# Editing an antibody Fv against a Sulfitobacter AsnC family regulator

The target is an AsnC family transcriptional regulator from Sulfitobacter, possibly a single domain of it.

Target sequence: MSTCVFIQIRCRPGTTYKVAEAITLREIHSELYSTSGDFDLMMKAYIPSDKDVGVYINDNLLDIEGIERSLTTMTFKVF

Starting Fv, numbered sequentially along the heavy (H:) and light (L:) chains: VH: QVQLVESGAEVKKPGSSVKVSCKASGGNFLKYAISWVRQAPGRGLEWMGRFGIRRSTANYAQNFPGRVTITADKSTSTVYMELRSLTSDDTAVYYCARISNSLSLDVWGQGTMVTVSS VL: AIRMTQSPSTLSASVGDRVTITCRASQTIGSSLAWYQQKPGKAPKLLIYDASKLHSGVPSRFSGSGSGTEFTLTISSLQPDDFATYYCQQYYLFTPPTFGQGTRLEIK

This is the structural model for those sequences.
Amino acid sequence: MSTCVFIQIRCRPGTTYKVAEAITLREIHSELYSTSGDFDLMMKAYIPSDKDVGVYINDNLLDIEGIERSLTTMTFKVF
Amino acid sequence: QVQLVESGAEVKKPGSSVKVSCKASGGNFLKYAISWVRQAPGRGLEWMGRFGIRRSTANYAQNFPGRVTITADKSTSTVYMELRSLTSDDTAVYYCARISNSLSLDVWGQGTMVTVSS
Amino acid sequence: AIRMTQSPSTLSASVGDRVTITCRASQTIGSSLAWYQQKPGKAPKLLIYDASKLHSGVPSRFSGSGSGTEFTLTISSLQPDDFATYYCQQYYLFTPPTFGQGTRLEIK
């Protein structure tokens, strides 16, 4: 069982692709895109349902060098 | 305290294969990818490939075409590197190393000496 | 592949000396560079990452600098424990990692 979330990631200038590579090597993403706007990356991820979403993201994503902030959007229903 | 412990030294004949193990303890096994790096006697360090644990994704250096296979056993927290079709040029110490938060190699196994001789 | 070239290949120095080891990349690697210390019969040990950041537990006499293609490792006052071989390594953006050929630091 897993919970689908979308995570927008803001990176320090010049670090976006390094952060993307770190995410890729941890294999925490289902999809990962570079984006324009207030955030630099958009990640779709599936969080194990037996894990606290916030703790999981903090432990597996947010310690990557270059991440300034993130915004997690929870999902409820897939169509 | 994250530790990587490798299997013992091996002596192999040309044409055979070797499989080195790397057991992780004291950390989150799924979180960090593992690199394999070798060092021939008196020589520098050579990257062989890496393995993402969570999804079992391997990426190999171009200079080992078709000869390297990296796998893992999640139940024992162990990564394996198999090198096939050995020659005397493959005599080296083989290290596993963890890819850190910054992508540097922050934790290393103690190394496995593989000697290839007839 | 990105070639990493270290200089000097061998360096002789005395306890208390300041030493500098240089690493050059064949193309820009930004700050994606690490320095490792290796003693005979032992695995490499991470000293510096991202060109200038000191790894946890590493003595402050070690420092790194540079960006782009030119990088240096400096030891401000050599201790007996610092006699070893030093390697630089690049990990630039989706490229295969490569190492410098090493610099052996010997007691004079």

All structures and outcomes here are computed rather than measured, and real binding may differ.

## CDR-H2, CDR-L3 and their surroundings

The first trial makes H:R54K and H:S56V in the starting design, our initial baseline. H:Arg54 lies against target residues Glu27 and Ile28 (target residues carry no prefix) and hydrogen-bonds to Tyr56, Asn60 and the Arg26 backbone. Its own backbone bonds to Glu27, which H:Ser56 only grazes.

The predicted effect on binding is a probable impairment, so the baseline stays. Lysine keeps the Arg26 and Glu27 contacts but loses Ile28, Tyr56 and Asn60, while valine still grazes Glu27. Positive charge alone may not replace arginine's branched hydrogen-bonding tip, though the two edits cannot be separated.

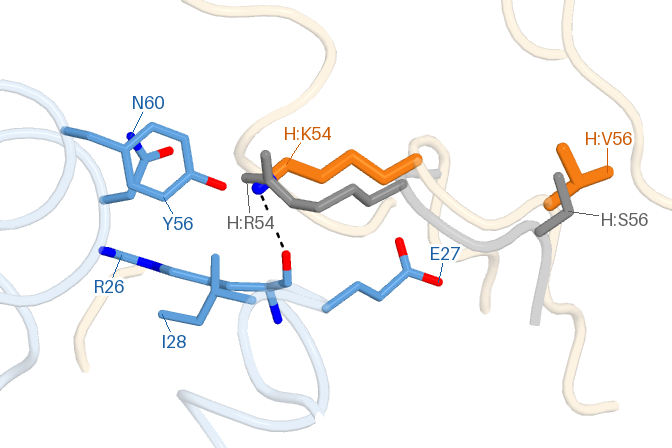
H:R54K and H:S56V near Arg26, Glu27, Ile28, Tyr56 and Asn60, with old side chains gray, new ones orange and target residues blue. These views use one predicted model apiece and draw its polar contacts as dashes; the discussion ignores those that don't recur across predictions.

Next comes L:F94W. In CDR-L3, L:Phe94 rests against Glu21 on a target helix and bonds to it through the binder's backbone.

With this edit, binding is expected to increase, and the variant becomes the baseline. Tryptophan keeps those contacts and also meets Ala20, while L:Tyr91 settles against Lys18. The larger ring probably covers the helix surface more fully.

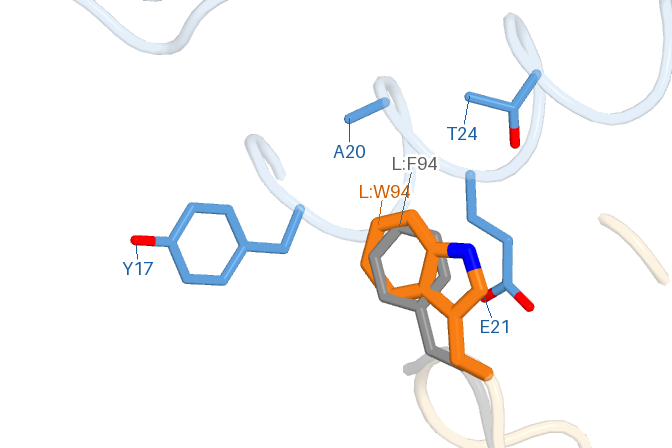
L:F94W beside Tyr17, Ala20, Glu21 and Thr24.

H:A33H and H:R55L are tried together. H:Ala33 in CDR-H1 just brushes Leu25, while H:Arg55 in CDR-H2 lies along Glu27 and hydrogen-bonds to the backbone of Glu27 and His29.

The predicted grip loosens sharply, and both edits are dropped. The variant cannot be placed reliably on the target. Leucine has no side-chain donors for the loop's backbone, and histidine may crowd a small space, so either could be responsible.

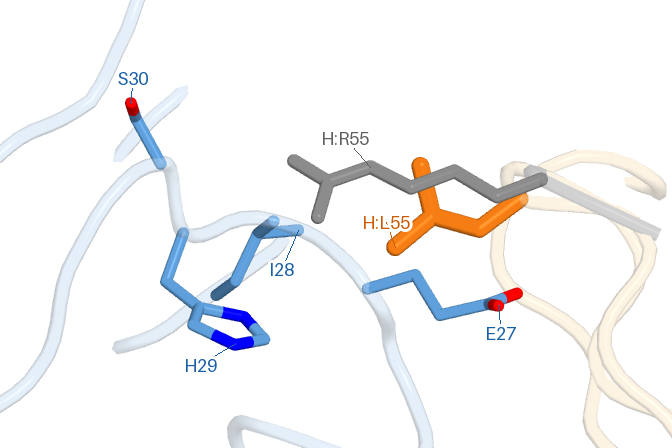
H:R55L near Glu27, Ile28, His29 and Ser30, with the variant laid onto the earlier design's pose.

## Across the heavy-chain loops

H:L103R changes a CDR-H3 leucine that nestles among Lys18, Glu21 and Ala22.

The prediction is a large impairment, and leucine stays. Arginine forms a salt bridge with Glu21 and reaches Leu25, but it leaves Ala22 and brings its positive charge close to Lys18. H:Asn101 also loses its contacts with Asp63. A new salt bridge apparently cannot make up for repulsion and a lost nonpolar fit.

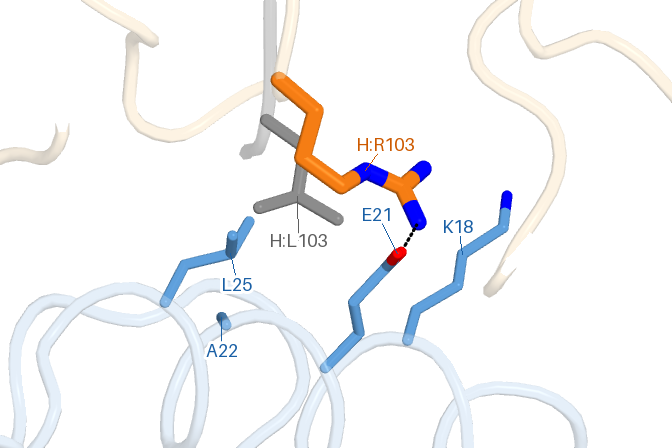
H:L103R among Lys18, Glu21, Ala22 and Leu25.

H:Y32P replaces a CDR-H1 tyrosine that only skims Arg26 and Asp63.

Binding is expected to fall far below the baseline, so the edit is discarded. No dependable binding position emerges. Such faint contacts do not explain the loss, but proline may distort the loop or remove a ring that supports it.

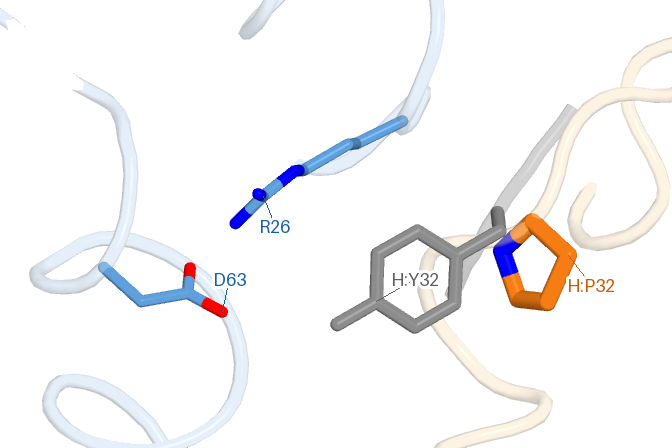
H:Y32P near Arg26 and Asp63.

H:I53S alters a CDR-H2 residue whose backbone hydrogen-bonds to Glu27.

The modelled grip neither tightens nor loosens, and the baseline is unchanged. Serine keeps only a glancing contact with Glu27, which suggests that neither the bond nor isoleucine's bulk is essential.

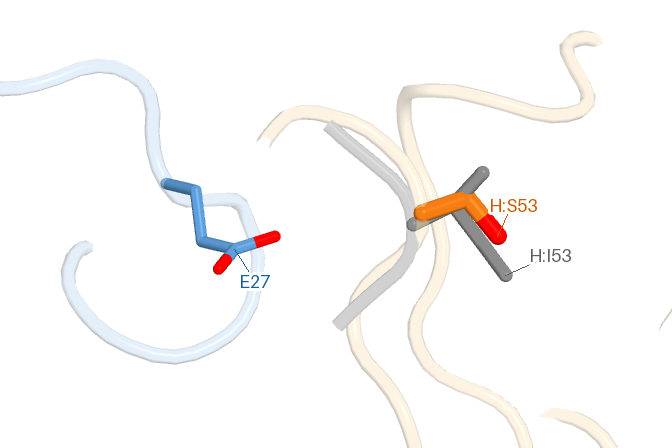
H:I53S next to Glu27.

H:L30E puts a negative charge in CDR-H1, where H:Leu30 is just within reach of Arg26.

The prediction is a probable wash, and the edit is not kept. Glutamate stays equally marginal and forms no salt bridge. An opposite charge probably helps only when it is positioned to pair with its partner.

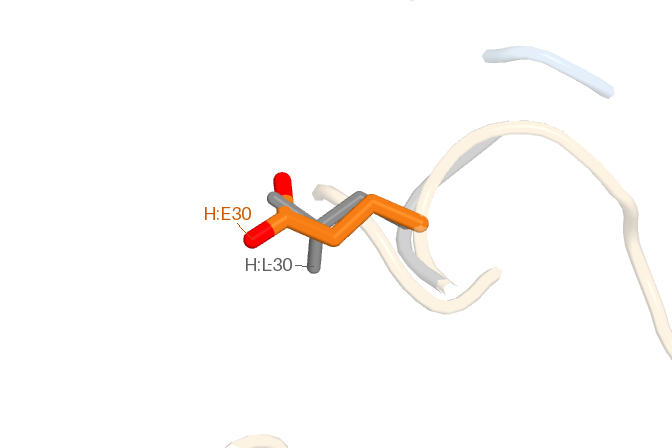
H:L30E, with no target residue close enough to be drawn.

H:R54S is combined with H:S102R. H:Arg54 bridges the target's Glu27 loop and the helix carrying Tyr56 and Asn60. In CDR-H3, H:Ser102 touches Glu65 and bonds to Lys18 through its own backbone.

Binding is expected to decrease greatly, and neither edit is retained. The model finds no convincing arrangement of the complex. Serine is probably too short to make the bridge, and the new arginine could be repelled by Lys18, but their shares are unknown.

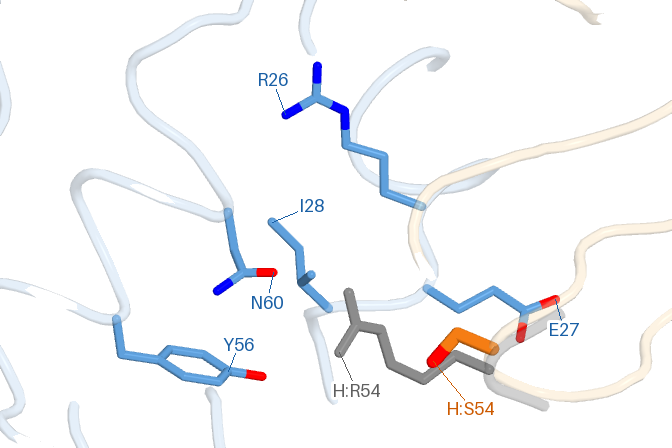
H:R54S near Arg26, Glu27, Ile28, Tyr56 and Asn60.

## Around Lys18, Glu21 and Leu25

H:S102N changes only that serine between Lys18 and Glu65.

The predicted grip tightens, making this the new baseline. Asparagine still touches Glu65 but loses the backbone bond to Lys18, which now bonds to L:Ser31. L:Asp50 is no longer close to the like-charged Glu65, while H:Asn101 and L:Tyr91 stop pressing against Asp63 and Lys18, respectively. The gain may come from this rearrangement, since asparagine adds no contact of its own.

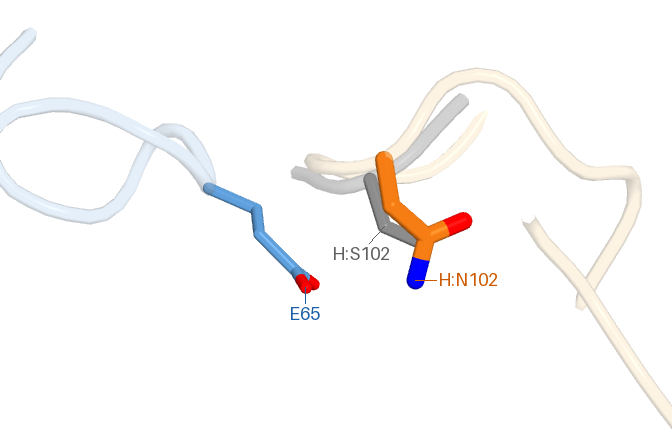
H:S102N beside Glu65.

H:L103G is paired with the reversion L:W94F. H:Leu103 sits against Lys18, Glu21 and Ala22, and L:Trp94 covers Ala20 and Glu21 on the same helix.

A large impairment is predicted, so the baseline holds. Glycine makes no stable contact, and H:Ile99 and H:Arg54 lose touch with Leu25 and Ile28, respectively. Phenylalanine keeps tryptophan's partners, though with a smaller ring. Both edits probably thin the nonpolar cover over the helix.

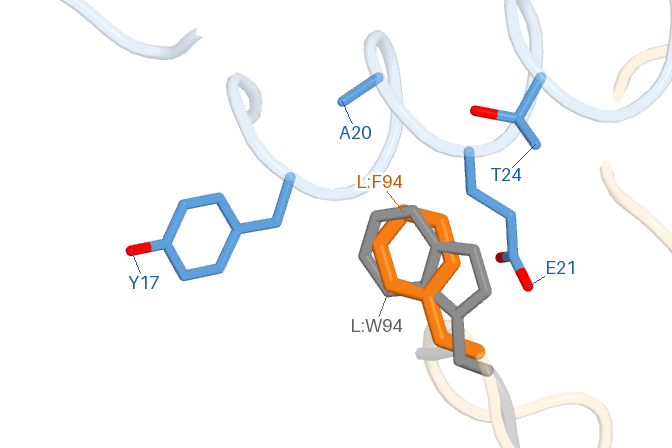
L:W94F beside Tyr17, Ala20, Glu21 and Thr24.

H:R54G and L:S32G remove two side chains. H:Arg54 reaches Arg26, Glu27, Ile28, Tyr56 and Asn60, whereas L:Ser32 in CDR-L1 only brushes Lys18.

Binding is expected to drop far below the baseline, and the pair is set aside. H:Gly54 retains just the backbone bond to Glu27, L:Gly32 has no lasting contact, and Lys18 trades its bond with L:Ser31 for one with the H:Asn102 backbone. Losing arginine's network is the likelier cause, although the light-chain edit may contribute.

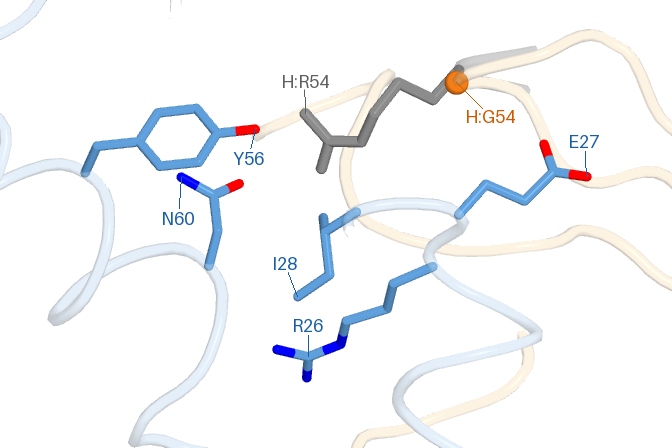
H:R54G near Arg26, Glu27, Ile28, Tyr56 and Asn60.

H:G52R adds a long side chain to CDR-H2, where glycine lies at the fringe of Leu25 and Glu27.

The modelled grip stays about the same, and glycine is kept. Arginine leans on both residues and bonds to the Thr24 backbone. However, H:Arg54 loses its backbone bond to Glu27 and H:Ile99 leaves Leu25, so gains and losses plausibly cancel.

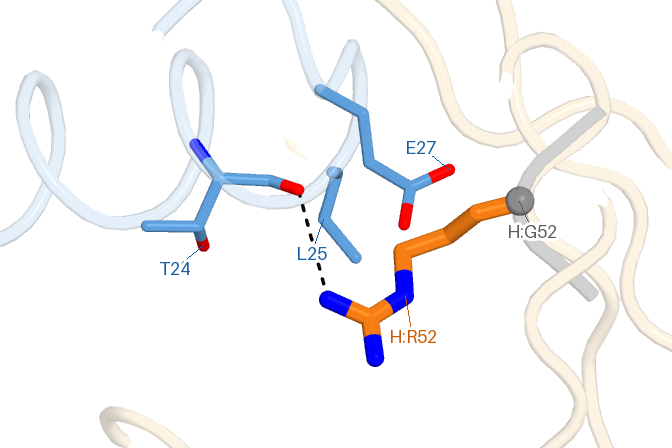
H:G52R near Thr24, Leu25 and Glu27.

## The loops at Glu27 and Glu65, and the helices beside them

H:I53P comes with L:Y49W. H:Ile53 offers its backbone to Glu27, and the framework residue L:Tyr49 rests against Glu65.

The prediction is a probable improvement, and both edits enter the baseline. Proline, which lacks a backbone NH, only grazes Glu27, while tryptophan remains against Glu65. H:Asn101 presses against Asp63 again, but L:Lys53 loses its salt bridge with Glu65. A stiffer loop or a broader ring could explain the gain, and the contacts do not settle which.

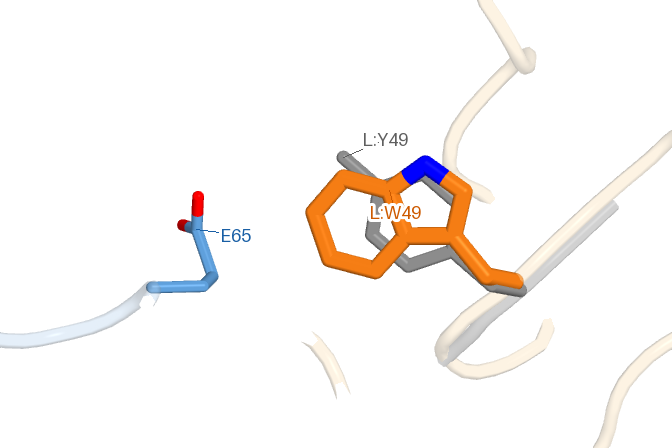
L:Y49W beside Glu65.

H:N28H and H:R54F are made together. H:Asn28 in CDR-H1 lightly touches Asn60, one of the hydrogen-bond partners of H:Arg54 along with Tyr56 and the Arg26 backbone.

Binding is expected to decrease, leaving the baseline in place. Histidine makes no steady contact. Phenylalanine holds on to Glu27 but loses Arg26, Ile28, Tyr56 and Asn60. Bulk without hydrogen-bond donors seems a poor substitute for arginine, though again the edit is not isolated.

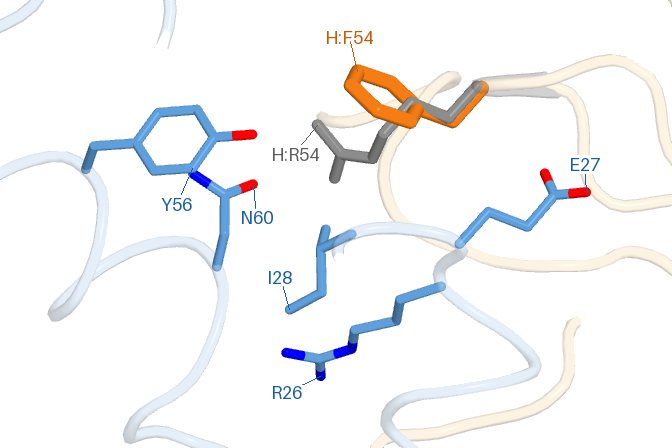
H:R54F near Arg26, Glu27, Ile28, Tyr56 and Asn60.

H:L103G is now tried alone, removing the side chain that meets Lys18, Glu21 and Ala22.

The predicted grip loosens, and leucine is retained. Glycine has no stable contact, and H:Ile99 again leaves Leu25, probably reflecting a poorer fit to the helix. The loss is milder than when L:W94F accompanied it, which is consistent with tryptophan contributing, although the baselines differ.

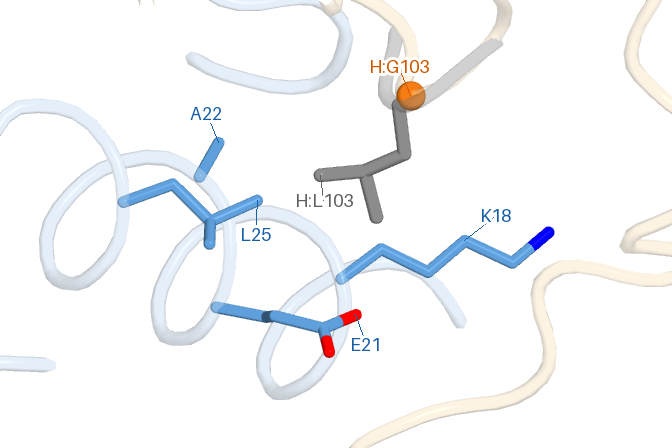
H:L103G among Lys18, Glu21, Ala22 and Leu25.

## What the target wants from a binder

The best design carries H:I53P, H:S102N, L:Y49W and L:F94W. It is predicted to bind far better than the start, and its modelled interface is confident.

Final Fv: VH: QVQLVESGAEVKKPGSSVKVSCKASGGNFLKYAISWVRQAPGRGLEWMGRFGPRRSTANYAQNFPGRVTITADKSTSTVYMELRSLTSDDTAVYYCARISNNLSLDVWGQGTMVTVSS VL: AIRMTQSPSTLSASVGDRVTITCRASQTIGSSLAWYQQKPGKAPKLLIWDASKLHSGVPSRFSGSGSGTEFTLTISSLQPDDFATYYCQQYYLWTPPTFGQGTRLEIK

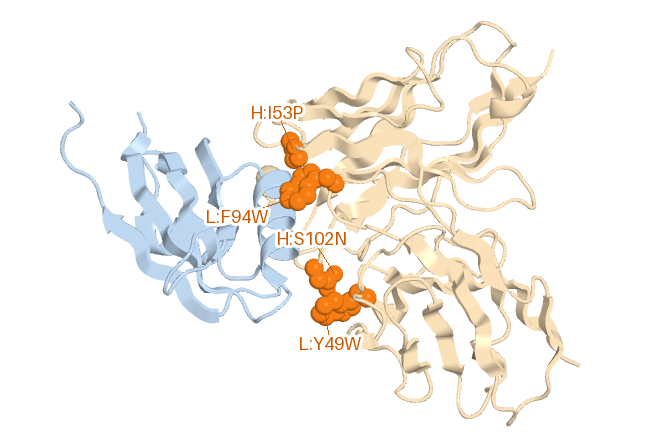
The whole final complex, with the target pale blue, the binder pale orange and side chains that differ from the start as orange spheres.

On the helix from Tyr17 to Leu25, the predictions favor nonpolar cover. H:Leu103 fits among Lys18, Glu21 and Ala22, and L:Trp94 spans Ala20, Glu21 and Thr24 in the final model. L:Leu93 and H:Ile99 flank them, while L:Asp50 and L:Ser31 meet the charged tip of Lys18.

Around the Glu27 loop, they favor long hydrogen-bond donors, namely H:Arg54 and H:Arg55. Every variant replacing either has weaker predicted binding, although each also carries a second edit. Near Asp63 and Glu65, the favored design uses H:Lys31 for a salt bridge, H:Asn101 for bonds to the backbone, and neutral H:Asn102 and aromatic L:Trp49 against Glu65. The benefit of L:Trp49 cannot be separated from that of H:Pro53.

The predictions argue against arginine or glycine in place of H:Leu103 and against proline in place of H:Tyr32. Heavy-chain positions 30, 52 and 53 tolerate the substitutions tried, but an added charge or contact brings no expected gain when it finds no partner or displaces existing contacts.